The target was the chemotaxis phosphatase CheX-like domain-containing protein from a Marinimicrobia bacterium, possibly a single domain of it: MILLGGKMETDRRKLLSEIFCDAVEKFAFMFGEPAEREDLSPVGSGYVDARMTFEGEMTGDIAIMVPDKMCMEIAANILGVNSDDEQAINLAIDSIKEVLNVTCGQVLTAIAGEEALFNLSIPEVSKLDASGWTKMLNKTETIGFLVDDYPVLLYFSLNE

The starting binder was a 72-residue minibinder: MSREERLRTRLAYLIENLKILARFNNPNESAEFLIEIVKSLLKKALSSVDDEELEELAEEFREIFEKIKKRR

This is the structural model for those sequences.
């Protein structure tokens, strides 16, 4: 029982990591690798937290936390402009919401199967400071990455 | 991998994810942005390359887009 539960959690973390890294590569041509917590301590001042809930065969929430500048770079790469372009700045939040949305859809399909149905909330984005980042980094459910040298956190939790 | 292959792979990925999201519930406002991304990329790709695989992707997108519209 305990050994089987540990294997399921390890397999889930690997699955989440693969899905997320594939999403940032396909959306933004950015390349992510899992990273250890000591490589993810906050540096700089501004982060965003994008999160949503899902409800259906399973219920829970998923979130992605990234530096402000990364959101602008994602939008810029989608649009084919520089990250300081006004359009990239204006669409940075929509871009991270869409990455989250795609990640959520793929994770739920992988865990529950292609026949399962879910209601997804609209993603919500909020500002996150170094203290909030550290709290999220210390959660067991959080997976860390370096994506083109940006620190990134992915949070996934099922409600029982 | 060529620029064209990257674009095809990206388009196929985005269209597949649009199908997944449309299956779960009504598309949310974020799915509308994904639709616009796919439209923009398809226009650029089809205007510069005559490619059977891109035409097939465009047809797949039209099919899922029509399904989304009918649900509204």
């Amino acid at each position: 029982m305990i050994l089987l539960g540990g294997k399921m959690e390890t397999d889930r973390r690997k699955l989440l990591s693969e899905i997320f890294c594939d999403a940032v590569e396909k959306f933004a041509f950015m390349f992510g690798e899992p990273a250890e917590r000591e490589d993810l301590s906050p540096v700089g001042s501004g982060y965003v937290d994008a999160r949503m809930t899902f409800e259906g065969e399973m219920t829970g929430d998923i979130a992605i936390m990234v530096p402000d500048k990364m959101c602008m770079e994602i939008a810029a790469n989608i649009l084919g402009v520089n990250s300081d372009d006004e359009q990239a700045i204006n669409l940075a939040i929509d871009s991270i919401k869409e990455v989250l949305n795609v990640t959520c859809g793929q994770v739920l399909t992988a865990i529950a199967g292609e026949e399962a149905l879910f209601n997804l909330s609209i993603p919500e984005v909020s500002k996150l400071d170094a203290s909030g980042w550290t709290k999220m980094l210390n959660k067991t459910e959080t997976i860390g990455f370096l994506v083109d040298d940006y620190p990134v956190l992915l949070y996934f939790s099922l409600n029982e | 991998m060529s620029r064209e292959e990257r674009l095809r792979t990206r388009l196929a990925y985005l269209i597949e994810n649009l199908k997944i999201l449309a299956r779960f519930n009504n598309p949310n406002e974020s799915a509308e942005f994904l639709i616009e991304i796919v439209k923009s990329l398809l226009k650029k790709a089809l205007s510069s390359v005559d490619d059977e695989e891109l035409e097939e992707l465009a047809e797949e997108f039209r099919e899922i887009f029509e399904k989304i519209k009918k649900r509204r």

The site combined a helical face of the target, including Lys26, Phe27, Ile78 and the stretch from Leu91 to Thr109, with a strand carrying Phe118, Asn119 and Leu120. The binder's first helix ran from target Phe29 across Val102 and Gly105 to that strand. A loop followed, and the second helix placed binder Phe33 against target Leu91, Asp94 and Glu98. Nothing was measured: all structures and effects on binding were predicted by a model. Each variant was built on the working design, the best one up to that point.

With Tyr13Phe+Ala31Ile+Ile37Val, the binder was expected to bind more tightly than the start. Removing the hydroxyl at position 13 in the first helix cost a hydrogen bond to target Gln106, but the ring still lay against target Ala23, Lys26 and Val102, so that bond appeared dispensable. In the second helix, Ile31 only grazed target Glu98, while Val37 kept the contact with target Ile78, which binder Phe33 now also reached. All three replacements entered the working design.

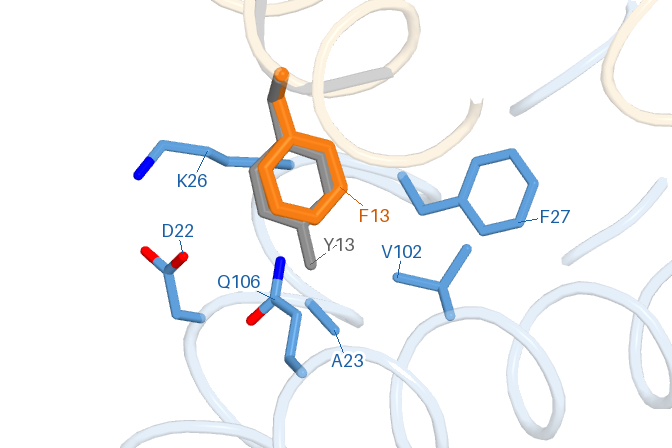
Tyr13Phe beside target Ala23, Lys26, Val102 and Gln106, with the old side chain gray, the new one orange and target residues blue. Throughout, dashed lines are the polar contacts of just the one model drawn; the discussion ignores those that don't recur across predictions.

Versus the working design, the Thr9Asn+Arg10His+Ser30Ala variant was probably a far weaker binder. The model could not place it reliably, so only the old contacts offered clues. Thr9 had rested on target Lys26, Arg10 had hydrogen-bonded to the backbone of target Lys26 and Phe27, and the backbone of Ser30 had bonded to target Asn101. The variant was dropped.

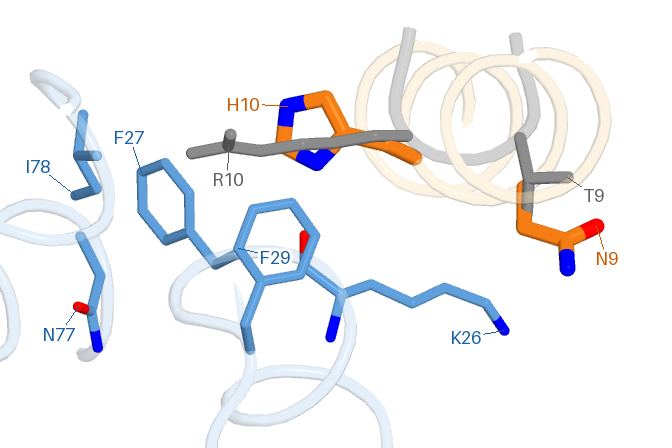
Arg10His and Thr9Asn laid onto the earlier design's pose, near target Lys26, Phe27 and Phe29.

The affinity of Leu14Phe+Ile20Val+Asn25Gln+Phe33Val was estimated to be lower than that of the working design, which stayed in place. Phe14 and Val20 kept their partners, target Phe27 and Gly105. The longer Gln25 in the loop, however, missed the hydrogen bond to target Asn119, and Val33 no longer reached target Ile78, Leu91 or Ser95. Giving up the nonpolar surface covered by a phenyl ring was a plausible cost.

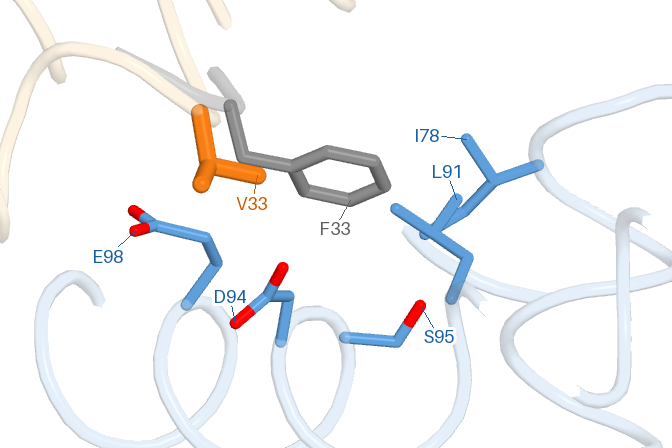
Phe33Val among target Ile78, Leu91, Asp94, Ser95 and Glu98.

Thr9Asn+Arg10His+Asn26Leu+Lys39Glu was set against the working design, and its predicted binding was superior. Asn9 let go of the target, and His10 lay against target Phe29 instead of making arginine's backbone bonds. In the loop, Asn26 had only brushed target Leu120, whereas Leu26 settled against it, a natural pairing of nonpolar side chains. Position 39 had no lasting contact either way, and binder Ser30 gained a hydrogen bond to target Asn101. All four replacements were kept. Since the changes at 9 and 10 were tolerated here, suspicion for the earlier loss fell on Ser30Ala, although Leu26 might have been compensating for them.

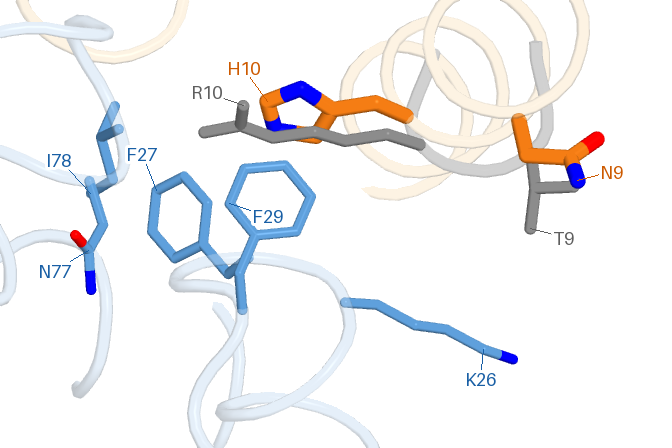
Arg10His and Thr9Asn near target Lys26, Phe27 and Phe29.

After Asn17Ser+Val38Ala+Ser48Glu, computed binding was reduced, and the variant was set aside. Ser17 in the first helix still touched target Val102 and hydrogen-bonded to target Gln106, as asparagine had. Positions 38 and 48 had no persistent contact with the target before or after. The contacts did not explain this loss.

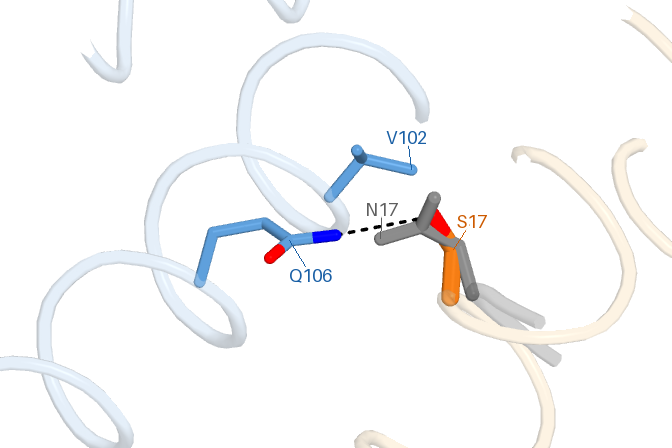
Asn17Ser beside target Val102 and Gln106.

Phe13Tyr+Phe24Ile+Leu26Asp+Phe33Leu seemed, in the model, to hurt binding greatly. The binder shifted on the target. Tyr13 recovered the bond to target Gln106, but Ile24 and Asp26 both lost the packing on target Leu120, and binder Asn25 parted from target Asn119. Leu33 abandoned the old phenylalanine site and merely grazed target Ile122. Weakening nonpolar contacts in both the loop and the second helix probably outweighed the regained bond. Nothing was carried forward.

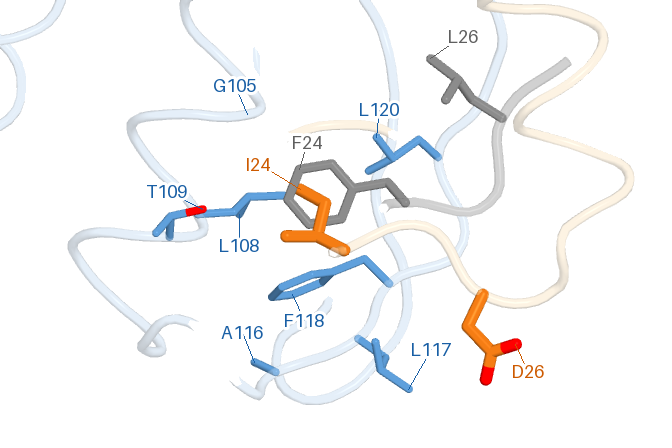
Phe24Ile and Leu26Asp near target Gly105, Leu108, Phe118 and Leu120.

With Asn17Met+Phe24Leu+Arg72Gln, the binder was expected to bind more tightly. Met17 exchanged the hydrogen bond to target Gln106 for packing on that residue and kept target Val102. Leu24, at the end of the first helix, retained target Gly105, Phe118 and Leu120, added target Leu108, and formed a backbone hydrogen bond with target Leu120. Binder Leu26 also reached target Asn101, while Gln72 stayed clear of the interface. Flexible aliphatic side chains may have fitted this largely nonpolar surface better, though their contributions were not separated. This became the working design.

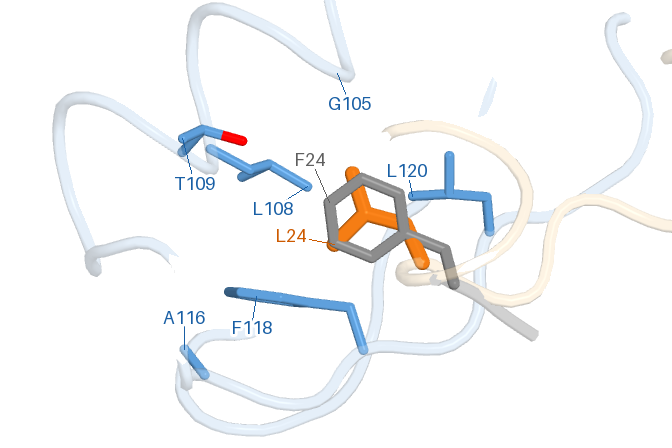
Phe24Leu among target Gly105, Leu108, Phe118 and Leu120.

Versus that design, Leu21His+Leu24Pro+Pro27Val+Leu34Ala was probably a much weaker binder. No dependable binding arrangement emerged. Leu21 had lain on target Asn101 and Pro27 on target Ile122, while Leu34 had only skimmed the target. Proline at 24 was a likely liability, since it lacks the backbone NH and strains a helix, and removing Pro27 may have loosened the loop. The variant was discarded.

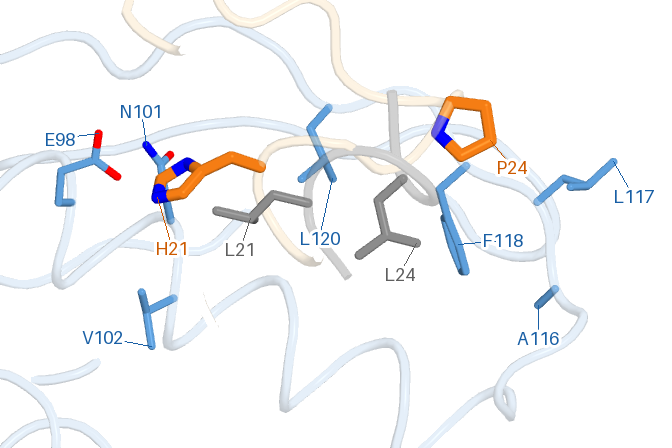
Leu24Pro and Leu21His laid onto the earlier design's pose, near target Asn101, Phe118 and Leu120.

The affinity of Glu16Asp+Met17Ser+Leu24Phe was estimated to be far below that of the working design, which was retained. Position 16 stayed off the interface. Ser17 touched target Val102 but not Gln106, and Phe24 lost target Leu108 and the backbone bond to target Leu120. Binder Leu26 also left target Asn101. The variant thus undid much of the packing that had arrived with Met17 and Leu24.

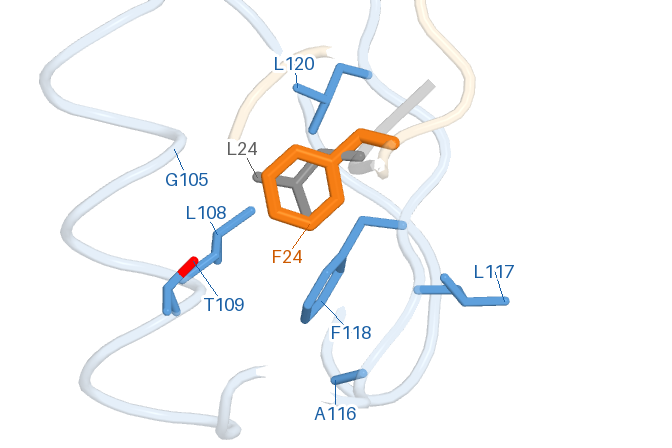
Leu24Phe among target Gly105, Leu108, Phe118 and Leu120.

When Ile20Tyr+Leu24Ala+Phe33Trp was set against the working design, its predicted binding was far inferior, and it was not kept. Its position on the target was uncertain. Ile20 had sat over target Gly105, where the absence of a side chain lets helices approach closely, and tyrosine may have been too bulky there. Alanine could hardly fill the space of Leu24, and tryptophan may have crowded the Phe33 site by target Leu91.

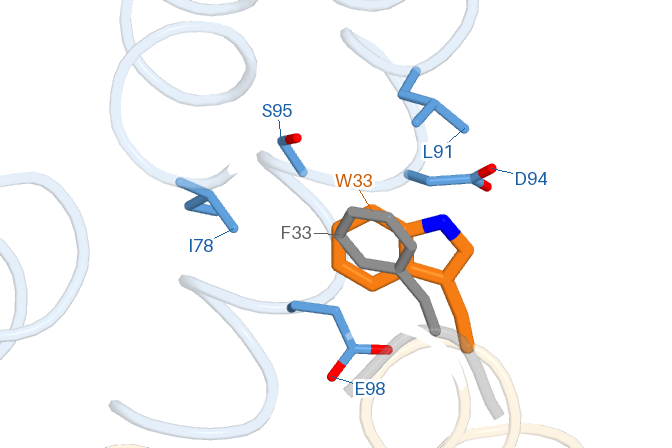
Phe33Trp near target Leu91, Asp94 and Glu98.

After Arg23Ala+Ile31Asn+Phe33Ile+Val37Leu, computed binding was sharply reduced. Ile33 and Leu37 kept the same target partners as their predecessors, and Asn31 lost only a glancing contact. The clearest change was in the first helix, where Arg23 had hydrogen-bonded to target Thr109 and the backbone of target Glu114, and alanine reached neither. Binder Ser30 also lost a bond to target Asn101. These polar losses offered a likely explanation, and the working design stood.

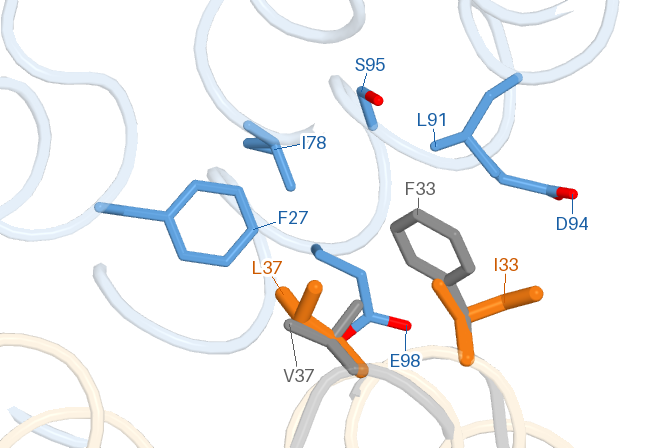
Phe33Ile and Val37Leu near target Ile78, Leu91, Asp94 and Glu98.

Met17Ala+Leu24Phe+Glu53Val appeared in the model to hurt binding badly, and was dropped. Val53, in the third helix, did not engage the target. Ala17 kept target Val102 but lost Gln106. Phe24 this time retained target Leu108 and added Leu117, yet again lacked the backbone bond to target Leu120. Touching more residues was evidently not enough, though the cost of a short residue at 17 could not be separated from that of a ring at 24.

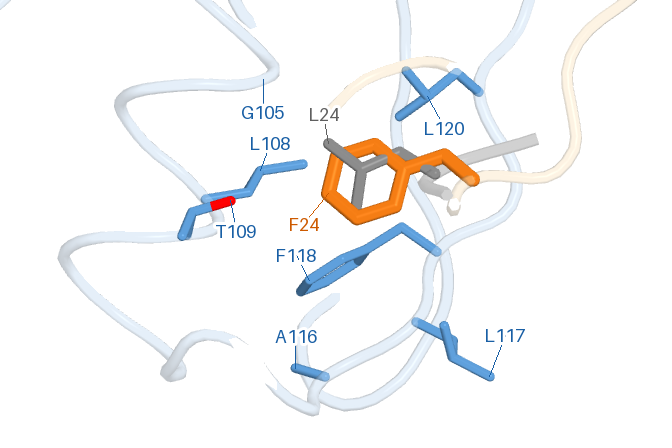
Leu24Phe among target Leu108, Leu117, Phe118 and Leu120.

With Leu21Phe+Arg23Tyr+Leu26Ile+Leu34Gln, the binder was expected to bind much less tightly. Phe21 added target Val102, Ile26 kept leucine's partners, and Gln34 remained marginal. Tyr23, however, only skimmed the target loop around Glu114 and made none of arginine's hydrogen bonds. Binder Leu24 and Asn25 also lost their bonds to the backbone of the target strand, suggesting that this end of the helix was less well seated. The working design was unchanged.

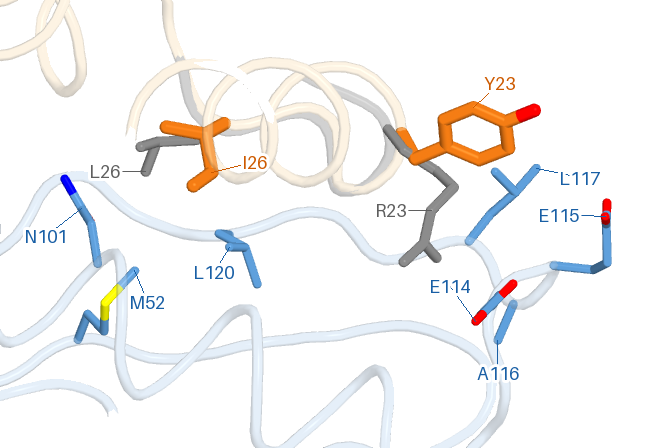
Arg23Tyr and Leu26Ile near target Asn101, Glu114 and Leu120.

Compared with the working design, Phe13Gly+Ile20Met+Leu26Tyr+Leu34Lys was probably a far weaker binder and was left behind. The model found no trustworthy placement. Glycine removed the ring that had covered target Lys26 and Phe27, and it also tends to destabilize helices. Met20 and Tyr26 may have fitted poorly over target Gly105 and Leu120, while Lys34 put a charge near target Phe27.

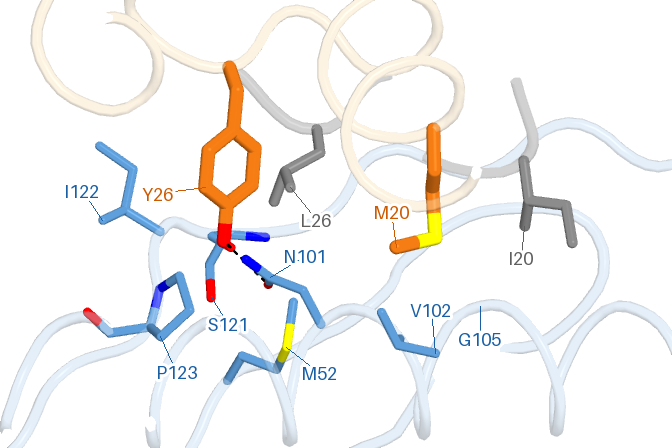
Leu26Tyr and Ile20Met near target Asn101, Gly105 and Ile122.

The affinity of His10Ile+Phe13Lys+Asn25Tyr was estimated to be much lower, so the working design remained. The binder moved on the target. Ile10 kept target Phe29 and added Gly80, but Lys13 left target Lys26 and Phe27 for Phe29, perhaps repelled by the like charge. Tyr25 made a backbone bond with target Leu120 in place of asparagine's bonds to target Phe118 and Asn119. Binder Met17, Ile20 and Arg23 all lost contacts as well.

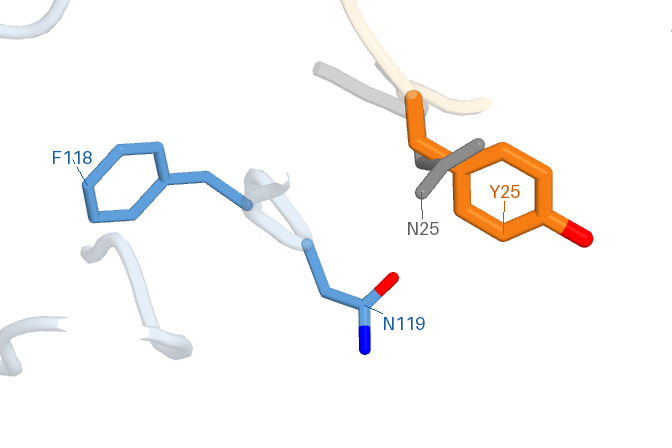
Asn25Tyr beside target Phe118 and Asn119.

Set against the working design, Ile20Val+Arg23Tyr+Asn25Ser showed far inferior predicted binding and was not adopted. Val20 still met target Gly105. Tyr23 found the backbone of target Glu115 and lay against target Leu117, but gave up target Thr109 and Glu114. The shorter Ser25 only brushed the strand, and binder Leu24 lost its backbone bond to target Leu120. The new tyrosine contacts apparently could not replace the old hydrogen-bond network.

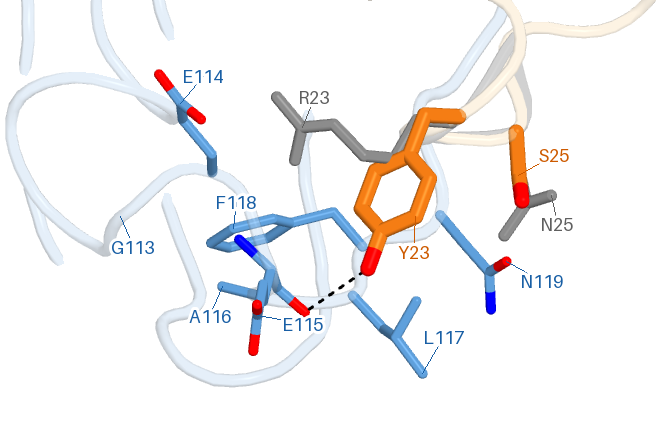
Arg23Tyr and Asn25Ser near target Glu114, Glu115, Phe118 and Asn119.

After Phe13Ile+Leu21Ile+Phe33Leu, computed binding was greatly reduced, with no reliable structure for the complex. The replacements were all nonpolar, but they removed the rings lying on target Phe27 and Leu91 and moved the branch point of the side chain facing target Asn101. Shape therefore seemed to matter as well as hydrophobicity. None was kept.

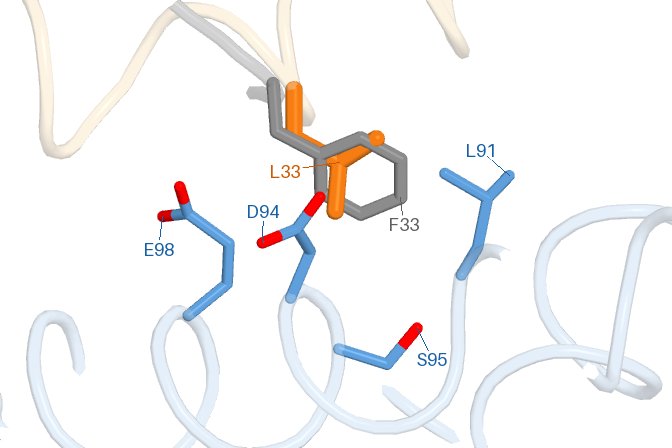
Phe33Leu near target Leu91, Asp94 and Glu98.

His10Leu+Ile20His+Phe33His seemed in the model to hurt binding severely, and was discarded too. Again the binder could not be placed with confidence. Leu10 replaced the ring next to target Phe29, and polar histidines took over nonpolar positions facing target Gly105 and Leu91. Burying them without good hydrogen-bond partners may have been costly.

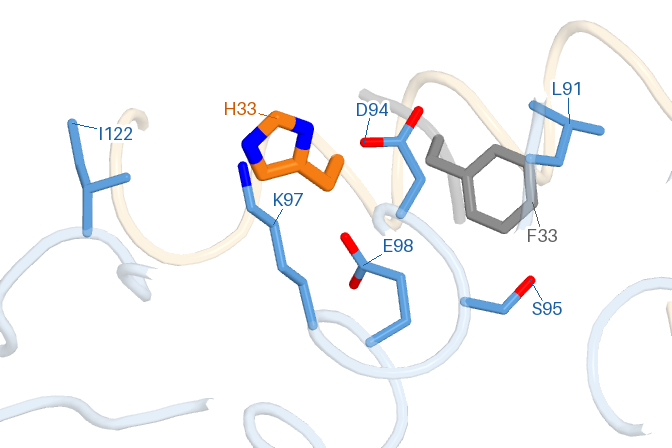
Phe33His near target Leu91, Asp94 and Glu98.

The best design overall was the one completed by Asn17Met+Phe24Leu+Arg72Gln, which also carried Tyr13Phe+Ala31Ile+Ile37Val and Thr9Asn+Arg10His+Asn26Leu+Lys39Glu. It had a confidently modelled interface and was predicted to bind far better than the start: MSREERLRNHLAFLIEMLKILARLNLPNESIEFLIEVVESLLKKALSSVDDEELEELAEEFREIFEKIKKRQ

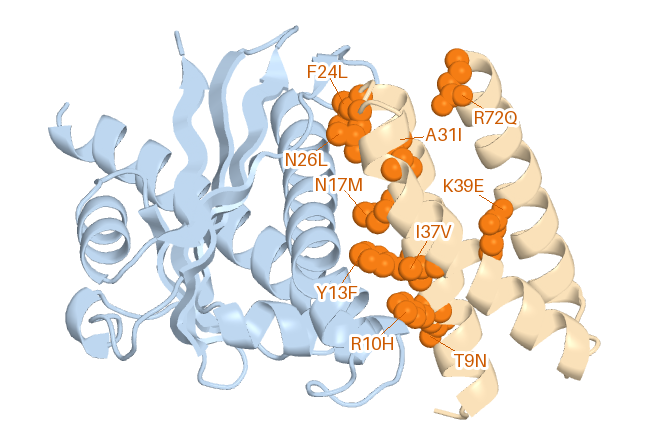
The whole final complex, with the target pale blue, the binder pale orange and side chains that differ from the start as orange spheres.

Because replacements always came in groups, the lessons for single positions remained inferences. The predictions favored a nonpolar face on the binder: Phe13 and Leu14 against target Phe27, Met17 across target Val102 and Gln106, Ile20 over target Gly105, Leu21 on target Asn101, and leucines at 24 and 26 around target Leu120. In the second helix they favored Phe33 beside target Leu91, Asp94 and Glu98, with Val37 on target Ile78. They also favored keeping particular polar side chains, namely Arg23 for target Thr109 and Glu114, Asn25 for target Phe118 and Asn119, and probably Ser30 for target Asn101. Side-chain hydrogen bonds from binder positions 10, 13 and 17 appeared expendable. The predictions weighed against variants with a short residue at 17, a ring at 20, proline or alanine at 24, or a charge at 13 or 26, and against every variant that replaced Arg23, Asn25 or Phe33.